A binder for this site on a bacterial XRE family transcriptional regulator has to cover hydrophobic side chains while accommodating the charges around them. Lysines and an arginine line one target helix, while acidic residues and exposed backbone lie toward the end of the chain. Any polar group that loses its water on binding needs a new partner.

Target sequence: MWGLGKKRTKLGKFLDKHGRTQQELAKAAGVNKETVSKACSDPDYSPTVKTLSKLMKALRKLDSNVKAEDFFDI

The starting design is an 87-residue helical minibinder: ENVYEFLRRLRRRERKLARKVRDPDLLSIEELEAYMSYIDDIYDEFDRYIAKNRPGLSKEDRRQLFAVFDKFSLIRDRLEDVYKAKQ

All structures and binding outcomes here are computational predictions, and none has been measured. A script chooses the substitutions and applies them to the current lead, the best design so far. Substituted residues are always the binder's, and the residues they contact are the target's.

## Trial 1: Along helix 3

Arginine 62 to glutamine and aspartate 81 to asparagine change the salt-bridge partners of Asp73 and Lys57. Phenylalanine 66 to methionine and phenylalanine 69 to aspartate replace rings resting on Leu52 and Ala68. Under these substitutions, predicted affinity goes down sharply. No reliable binding mode emerges, plausibly in part because a carboxylate at 69 would face hydrophobic surface.

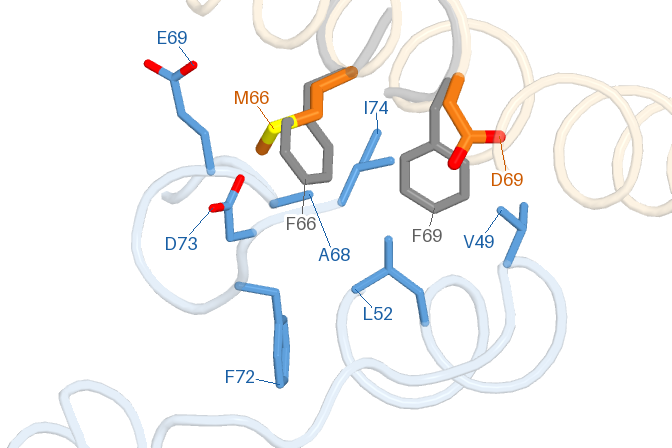
Phenylalanine 69 to aspartate and phenylalanine 66 to methionine, overlaid on the earlier pose near Leu52 and Ala68, with old side chains gray, new ones orange and target residues blue. Here and below, any dashes link polar atoms that lie close in one sampled model; only those that persist from model to model count as bonds in the text.

## Trial 2: Positions 50 and 74

Isoleucine 50 to leucine alters a contact with Ile74, and leucine 74 to tryptophan one with Arg60. As far as predicted binding goes, the pair is about neutral, and the starting design stays. The new leucine still meets Ile74, while the tryptophan only grazes Arg60, so its bulk probably adds little.

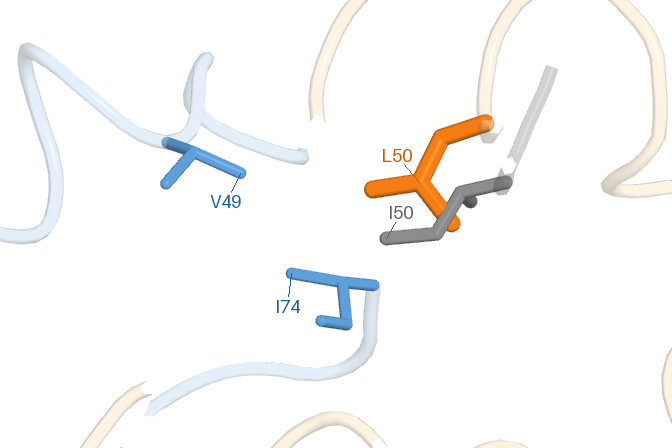
Isoleucine 50 to leucine, with target Val49 and Ile74.

## Trial 3: Alanine and proline

Arginine 54 to alanine replaces a hydrogen-bond donor to the Ile74 backbone, and glutamate 80 to proline replaces a salt-bridge partner of Lys57. The computed outcome for target engagement is a large loss. Alanine makes no lasting contact, and proline scarcely reaches Lys57 and may also distort helix 3.

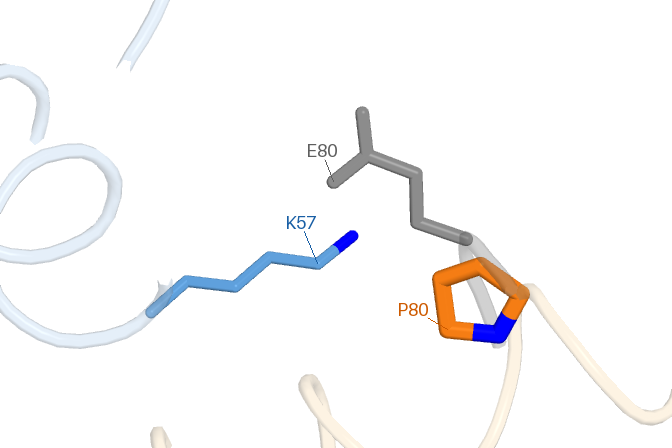
Glutamate 80 to proline, with target Lys57.

## Trial 4: Redistributing charge

Arginine 54 to tyrosine, arginine 62 to isoleucine and phenylalanine 66 to aspartate change residues around Ile74, while glutamate 80 to lysine changes a partner of Lys57. In this variant, the binder's modelled hold is far weaker. Its placement is uncertain, but an acid near Glu69 and Asp73 and a base near Lys57 could both be repelled.

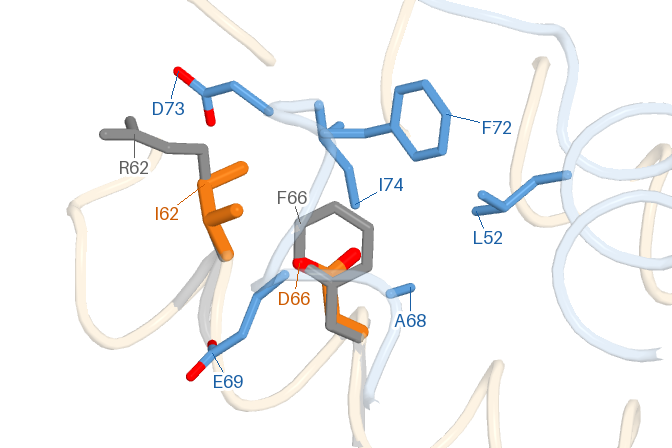
Phenylalanine 66 to aspartate and arginine 62 to isoleucine, overlaid on the earlier pose near target Glu69, Asp73 and Ile74.

## Trial 5: Positions 62 and 70

Arginine 62 to lysine and aspartate 70 to asparagine alter residues that form salt bridges with Asp73 and Arg60, respectively. The predicted effect is that binding gets much stronger, and this variant becomes the current lead.

Lysine keeps the Asp73 bridge and adds a hydrogen bond to the backbone of Ile74, a residue that binder Leu65 now touches too. Asparagine gives up Arg60 but hydrogen-bonds to Glu69 and the Ala68 backbone. An amide can donate hydrogen bonds where a carboxylate cannot, which may suit this spot, although neither substitution is tested alone.

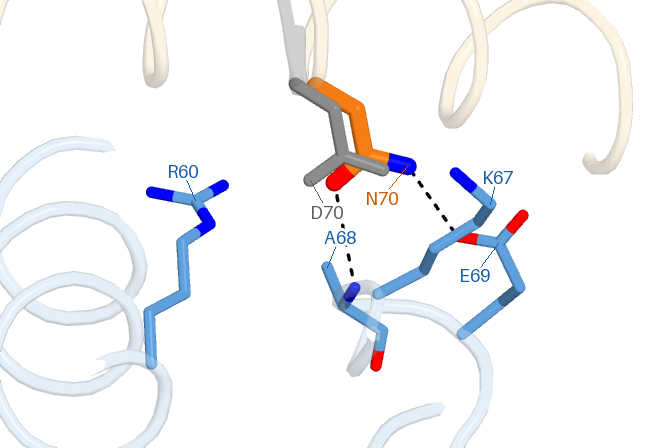
Aspartate 70 to asparagine, with target Arg60, Lys67, Ala68 and Glu69.

## Trial 6: Helix 2 and position 66

Aspartate 40 to glutamine changes a marginal contact with Lys50, and aspartate 47 to leucine replaces a hydrogen-bond partner of the Val49 backbone. Isoleucine 50 to methionine and phenylalanine 66 to threonine alter neighbours of Ile74. Under these substitutions, expected affinity drops steeply. No dependable complex is found, perhaps because leucine's side chain cannot hydrogen-bond and threonine covers less than a ring.

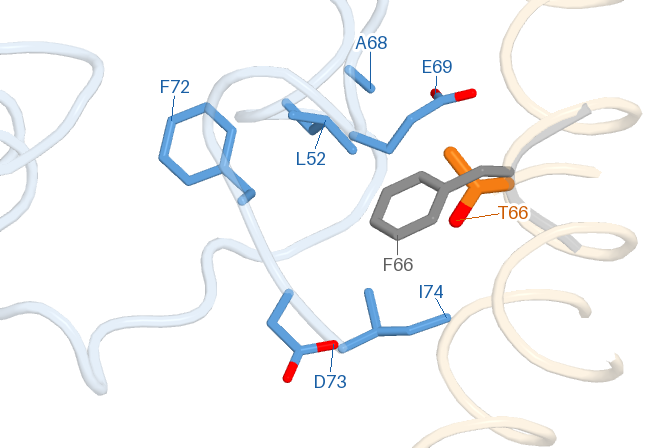
Phenylalanine 66 to threonine, overlaid on the earlier pose near target Ala68, Glu69 and Ile74.

## Trial 7: Three rings and a valine

Aspartate 47 to valine and arginine 54 to phenylalanine change contacts with Val49 and Ile74. Asparagine 70 to histidine and leucine 74 to histidine change those with Glu69 and Arg60. For predicted binding, the set is highly detrimental. The binder has no clear placement, and disrupted hydrogen bonds at 47 and 70 are possible causes.

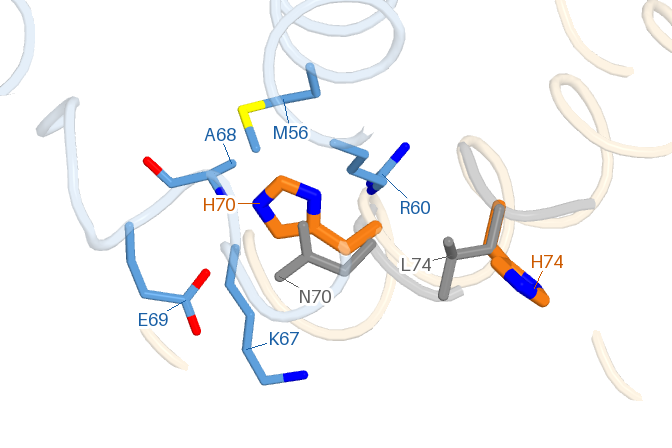
Asparagine 70 to histidine and leucine 74 to histidine, overlaid on the earlier pose near target Arg60 and Glu69.

## Trial 8: Positions 69 and 77

Phenylalanine 69 to tyrosine adds a hydroxyl to the ring lying against Val49, Leu52, Ser53 and Ala68. Aspartate 77 to tryptophan replaces a salt-bridge partner of Arg60. The modelled outcome is a large loss of engagement. Both new residues hydrogen-bond to the target backbone, but the bridge disappears, as do hydrogen bonds from binder Asn70 to Glu69 and binder Ser73 to Arg60. The added bulk may displace better contacts than it makes.

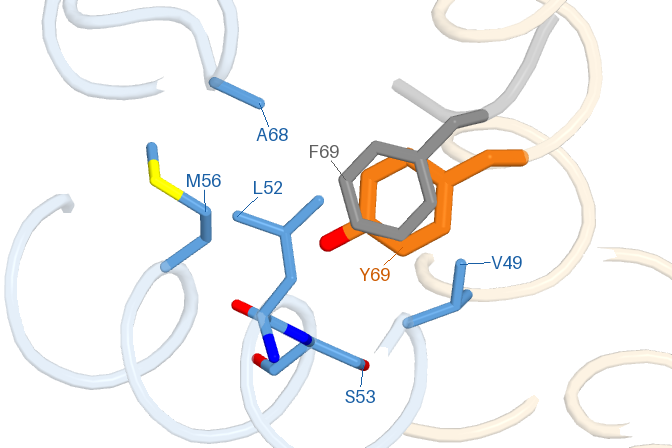
Phenylalanine 69 to tyrosine, with target Val49, Leu52 and Ser53.

## Trial 9: Positions 43 and 80

Tyrosine 43 to glutamate replaces a residue that covers Val49 and Lys50 and hydrogen-bonds to Ser53. Glutamate 80 to tryptophan replaces an acid paired with Lys57. In this variant, the predicted hold is much weaker. No trustworthy arrangement results, possibly reflecting the loss of both ring packing and a charge pair.

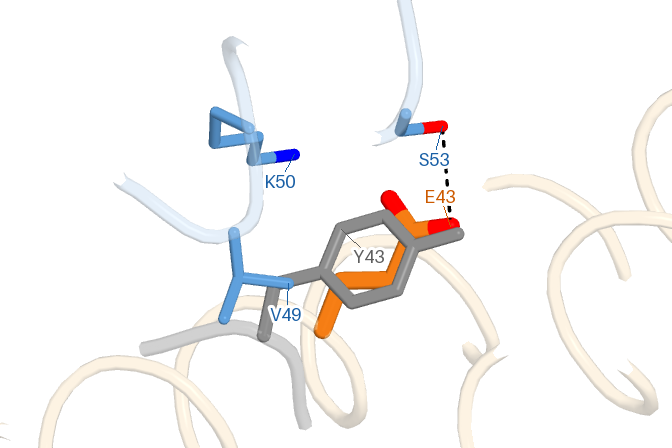
Tyrosine 43 to glutamate, with target Val49, Lys50 and Ser53.

## Trial 10: Positions 54 and 70

Arginine 54 to lysine alters a contact with Ile74, and asparagine 70 to phenylalanine replaces the amide bonded to Ala68 and Glu69. The expected effect is that binding gets weaker. Lysine hydrogen-bonds to the Ile74 backbone, but phenylalanine only brushes Arg60 and Lys67, and the binder's rings at 66 and 69 lose some packing. Position 70 seems to favor a compact polar group.

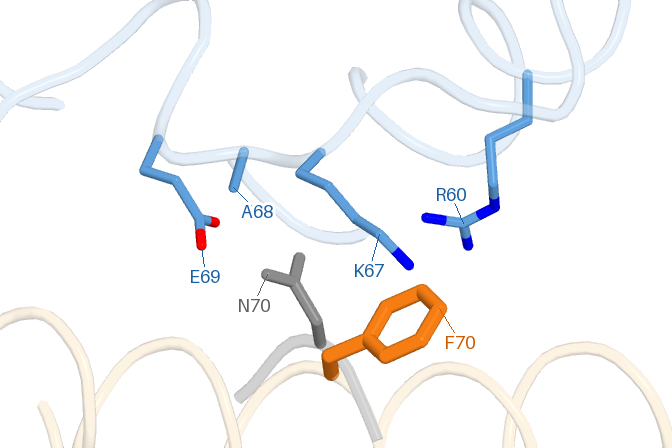
Asparagine 70 to phenylalanine, with target Arg60, Lys67, Ala68 and Glu69.

## Trial 11: Facing the target's chain end

Isoleucine 50 to methionine and lysine 62 to leucine change neighbours of Ile74. Asparagine 70 to tyrosine and leucine 74 to glutamine change partners of Glu69 and Arg60. Under these substitutions, computed affinity falls a long way. None of the new residues keeps a stable contact, suggesting that this end of the interface loosens.

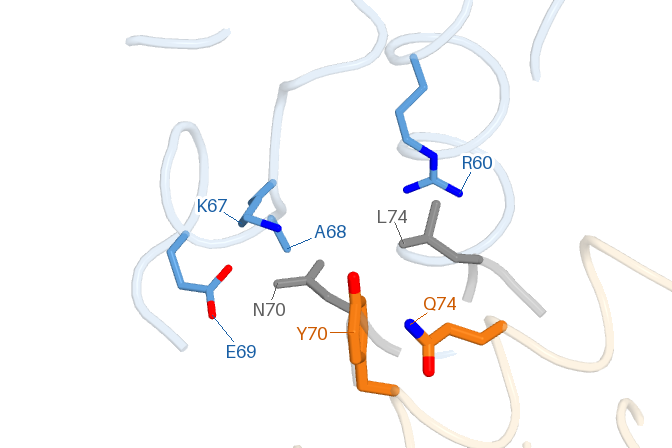
Asparagine 70 to tyrosine and leucine 74 to glutamine, with target Arg60, Ala68 and Glu69.

## Trial 12: Across three helices

Arginine 13 to alanine, serine 37 to aspartate, tyrosine 49 to phenylalanine and alanine 67 to aspartate all change residues without persistent target contacts. As far as predicted binding goes, the set is beneficial, and all four are carried into the current lead. The new residues make no regular contact either, so the interface does not explain the gain. A more negative binder might suit the target's basic helix.

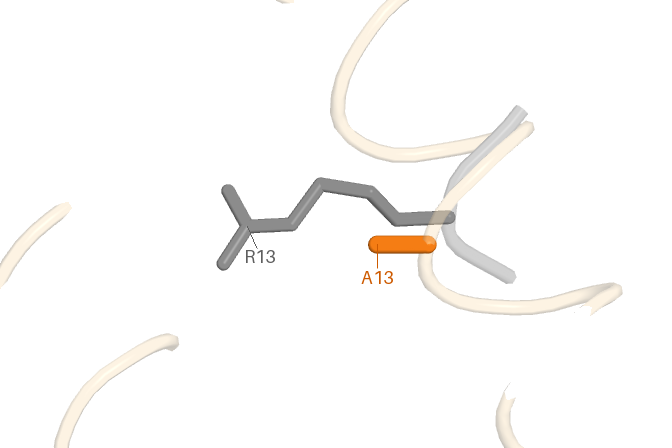
Arginine 13 to alanine, with no target residue near enough to draw.

## Trial 13: Positions 47 and 73

Aspartate 47 to isoleucine replaces the partner of the Val49 backbone, and serine 73 to glutamate replaces a hydroxyl bonded to Ser53 and Arg60. The predicted outcome is a large loss of engagement. The geometry is unresolved, but isoleucine cannot supply the hydrogen bond, and glutamate may be too long for serine's space.

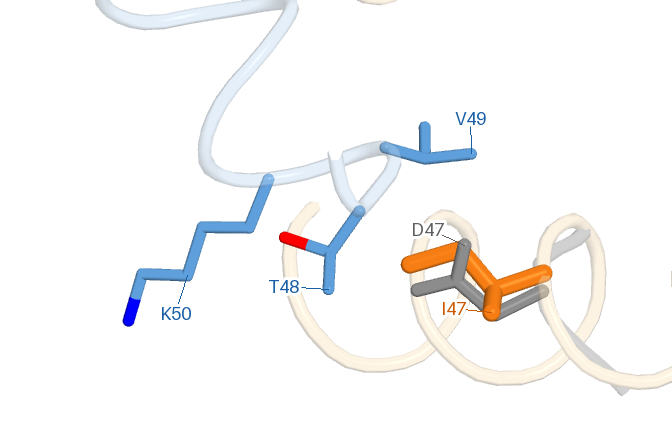
Aspartate 47 to isoleucine, overlaid on the earlier pose near target Thr48, Val49 and Lys50.

## Trial 14: Leucine and tyrosine

Tyrosine 43 to leucine replaces the ring on Val49, Lys50 and Ser53, and glutamate 80 to tyrosine replaces an acid bridging to Lys57. In this variant, the computed hold is far weaker. Leucine still touches Val49 and Lys50 but loses Ser53, and the new tyrosine merely rests against Lys57. Packing alone apparently cannot replace these polar interactions.

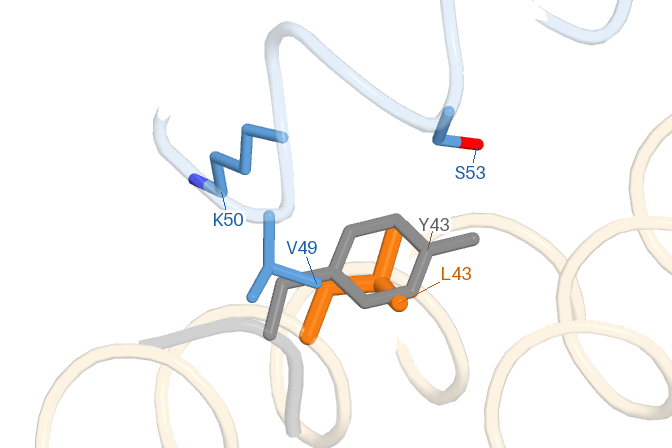
Tyrosine 43 to leucine, with target Val49, Lys50 and Ser53.

## Trial 15: Size and charge

Arginine 54 to leucine and phenylalanine 66 to tryptophan alter contacts with Ile74. Aspartate 77 to tryptophan and glutamate 80 to serine replace acids paired with Arg60 and Lys57. The modelled effect is that binding gets much weaker. No convincing complex forms, and crowding and lost salt bridges could both contribute.

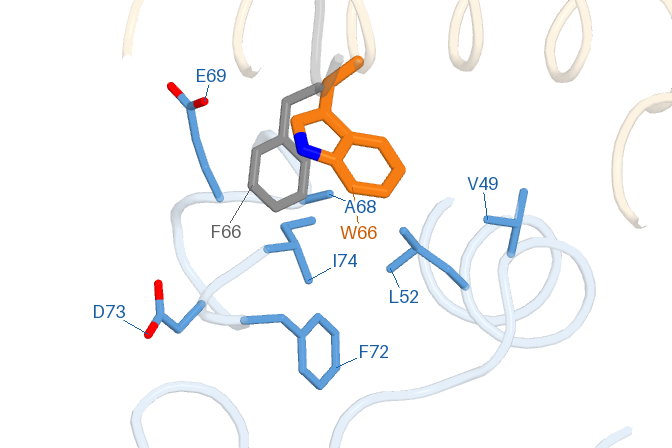
Phenylalanine 66 to tryptophan, with target Ala68, Glu69 and Ile74.

## Trial 16: Positions 43 and 54

Tyrosine 43 to glutamine and arginine 54 to tryptophan change the hydrogen-bond partners of Ser53 and the Ile74 backbone. Under this pair, predicted affinity goes down greatly. The binding mode is uncertain, though glutamine may offer polarity without tyrosine's broad packing face.

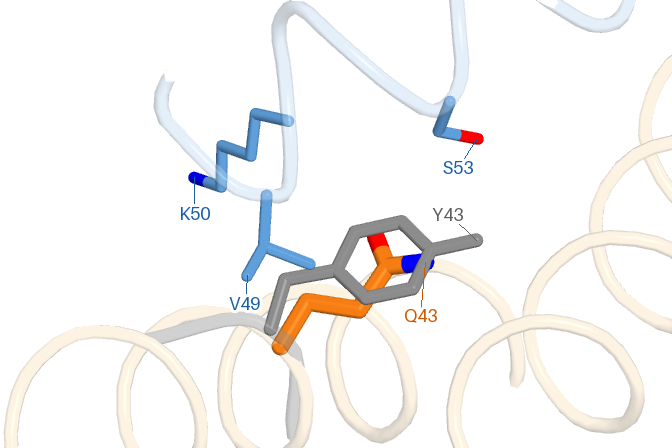
Tyrosine 43 to glutamine, with target Val49, Lys50 and Ser53.

## Trial 17: Valines and methionines

Tyrosine 43 to valine and phenylalanine 46 to valine replace rings on Val49. Isoleucine 50 to methionine and phenylalanine 66 to methionine change residues against Ile74. For expected binding, the set is strongly detrimental. The binder finds no well-defined position despite the nonpolar replacements, which suggests that shape matters as well as hydrophobicity.

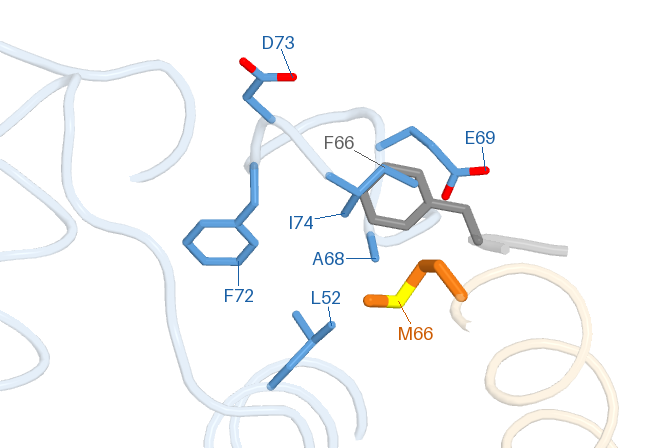
Phenylalanine 66 to methionine, with target Ala68, Glu69 and Ile74.

## Trial 18: Positions 47 and 62

Aspartate 47 to serine shortens the partner of the Val49 backbone, and lysine 62 to leucine replaces the amine bonded to Asp73 and Ile74. In this variant, the predicted hold is much weaker. No credible placement emerges; serine may fall short of the backbone, and leucine cannot form a salt bridge.

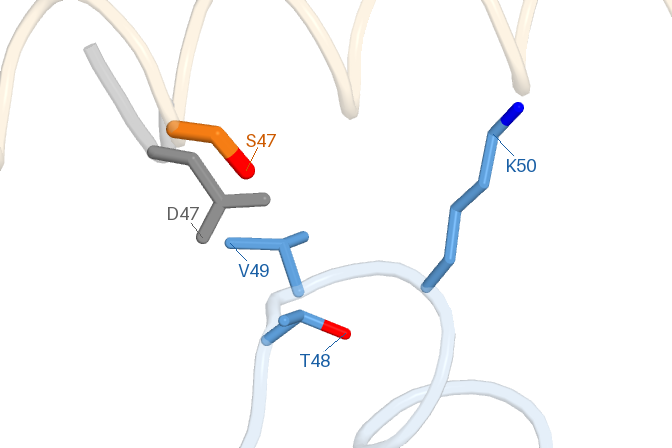
Aspartate 47 to serine, with target Thr48, Val49 and Lys50.

## What the predictions favor

The best design comes from trial 12 and is predicted to bind far better than the start. It combines that trial's four substitutions with arginine 62 to lysine and aspartate 70 to asparagine.

Final sequence: ENVYEFLRRLRRAERKLARKVRDPDLLSIEELEAYMDYIDDIYDEFDRFIAKNRPGLSKEDKRQLFDVFNKFSLIRDRLEDVYKAKQ

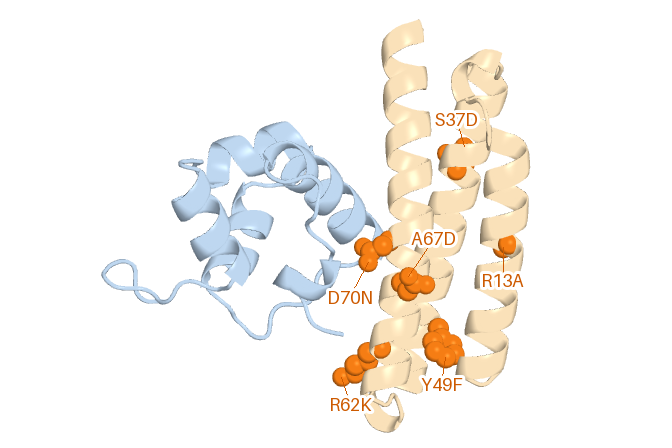
The final complex, with the target pale blue, the binder pale orange and side chains that differ from the start as orange spheres.

The predictions favor an aromatic core, with binder Tyr43, Phe46 and Phe69 around target Val49, and binder Phe66 against target Ala68 and Ile74. At binder position 50, either isoleucine or leucine appears acceptable.

Around that core, they favor closely matched polar groups. Binder Asp47 and Asn70 engage the target backbone at Val49 and Ala68, while binder Arg54 and Lys62 engage it at Ile74, the lysine also pairing with target Asp73. The binder's small Ser73 bonds to target Ser53 and Arg60, and its acids at 40, 77, 80 and 81 complement target Lys50, Arg60 and Lys57.

Because every trial combines substitutions, these individual preferences remain inferences. Taken together, the predictions argue against shrinking or charging the core rings, putting bulky aromatics at binder positions 70, 77 or 80, and trading backbone hydrogen bonds for hydrophobic contact alone.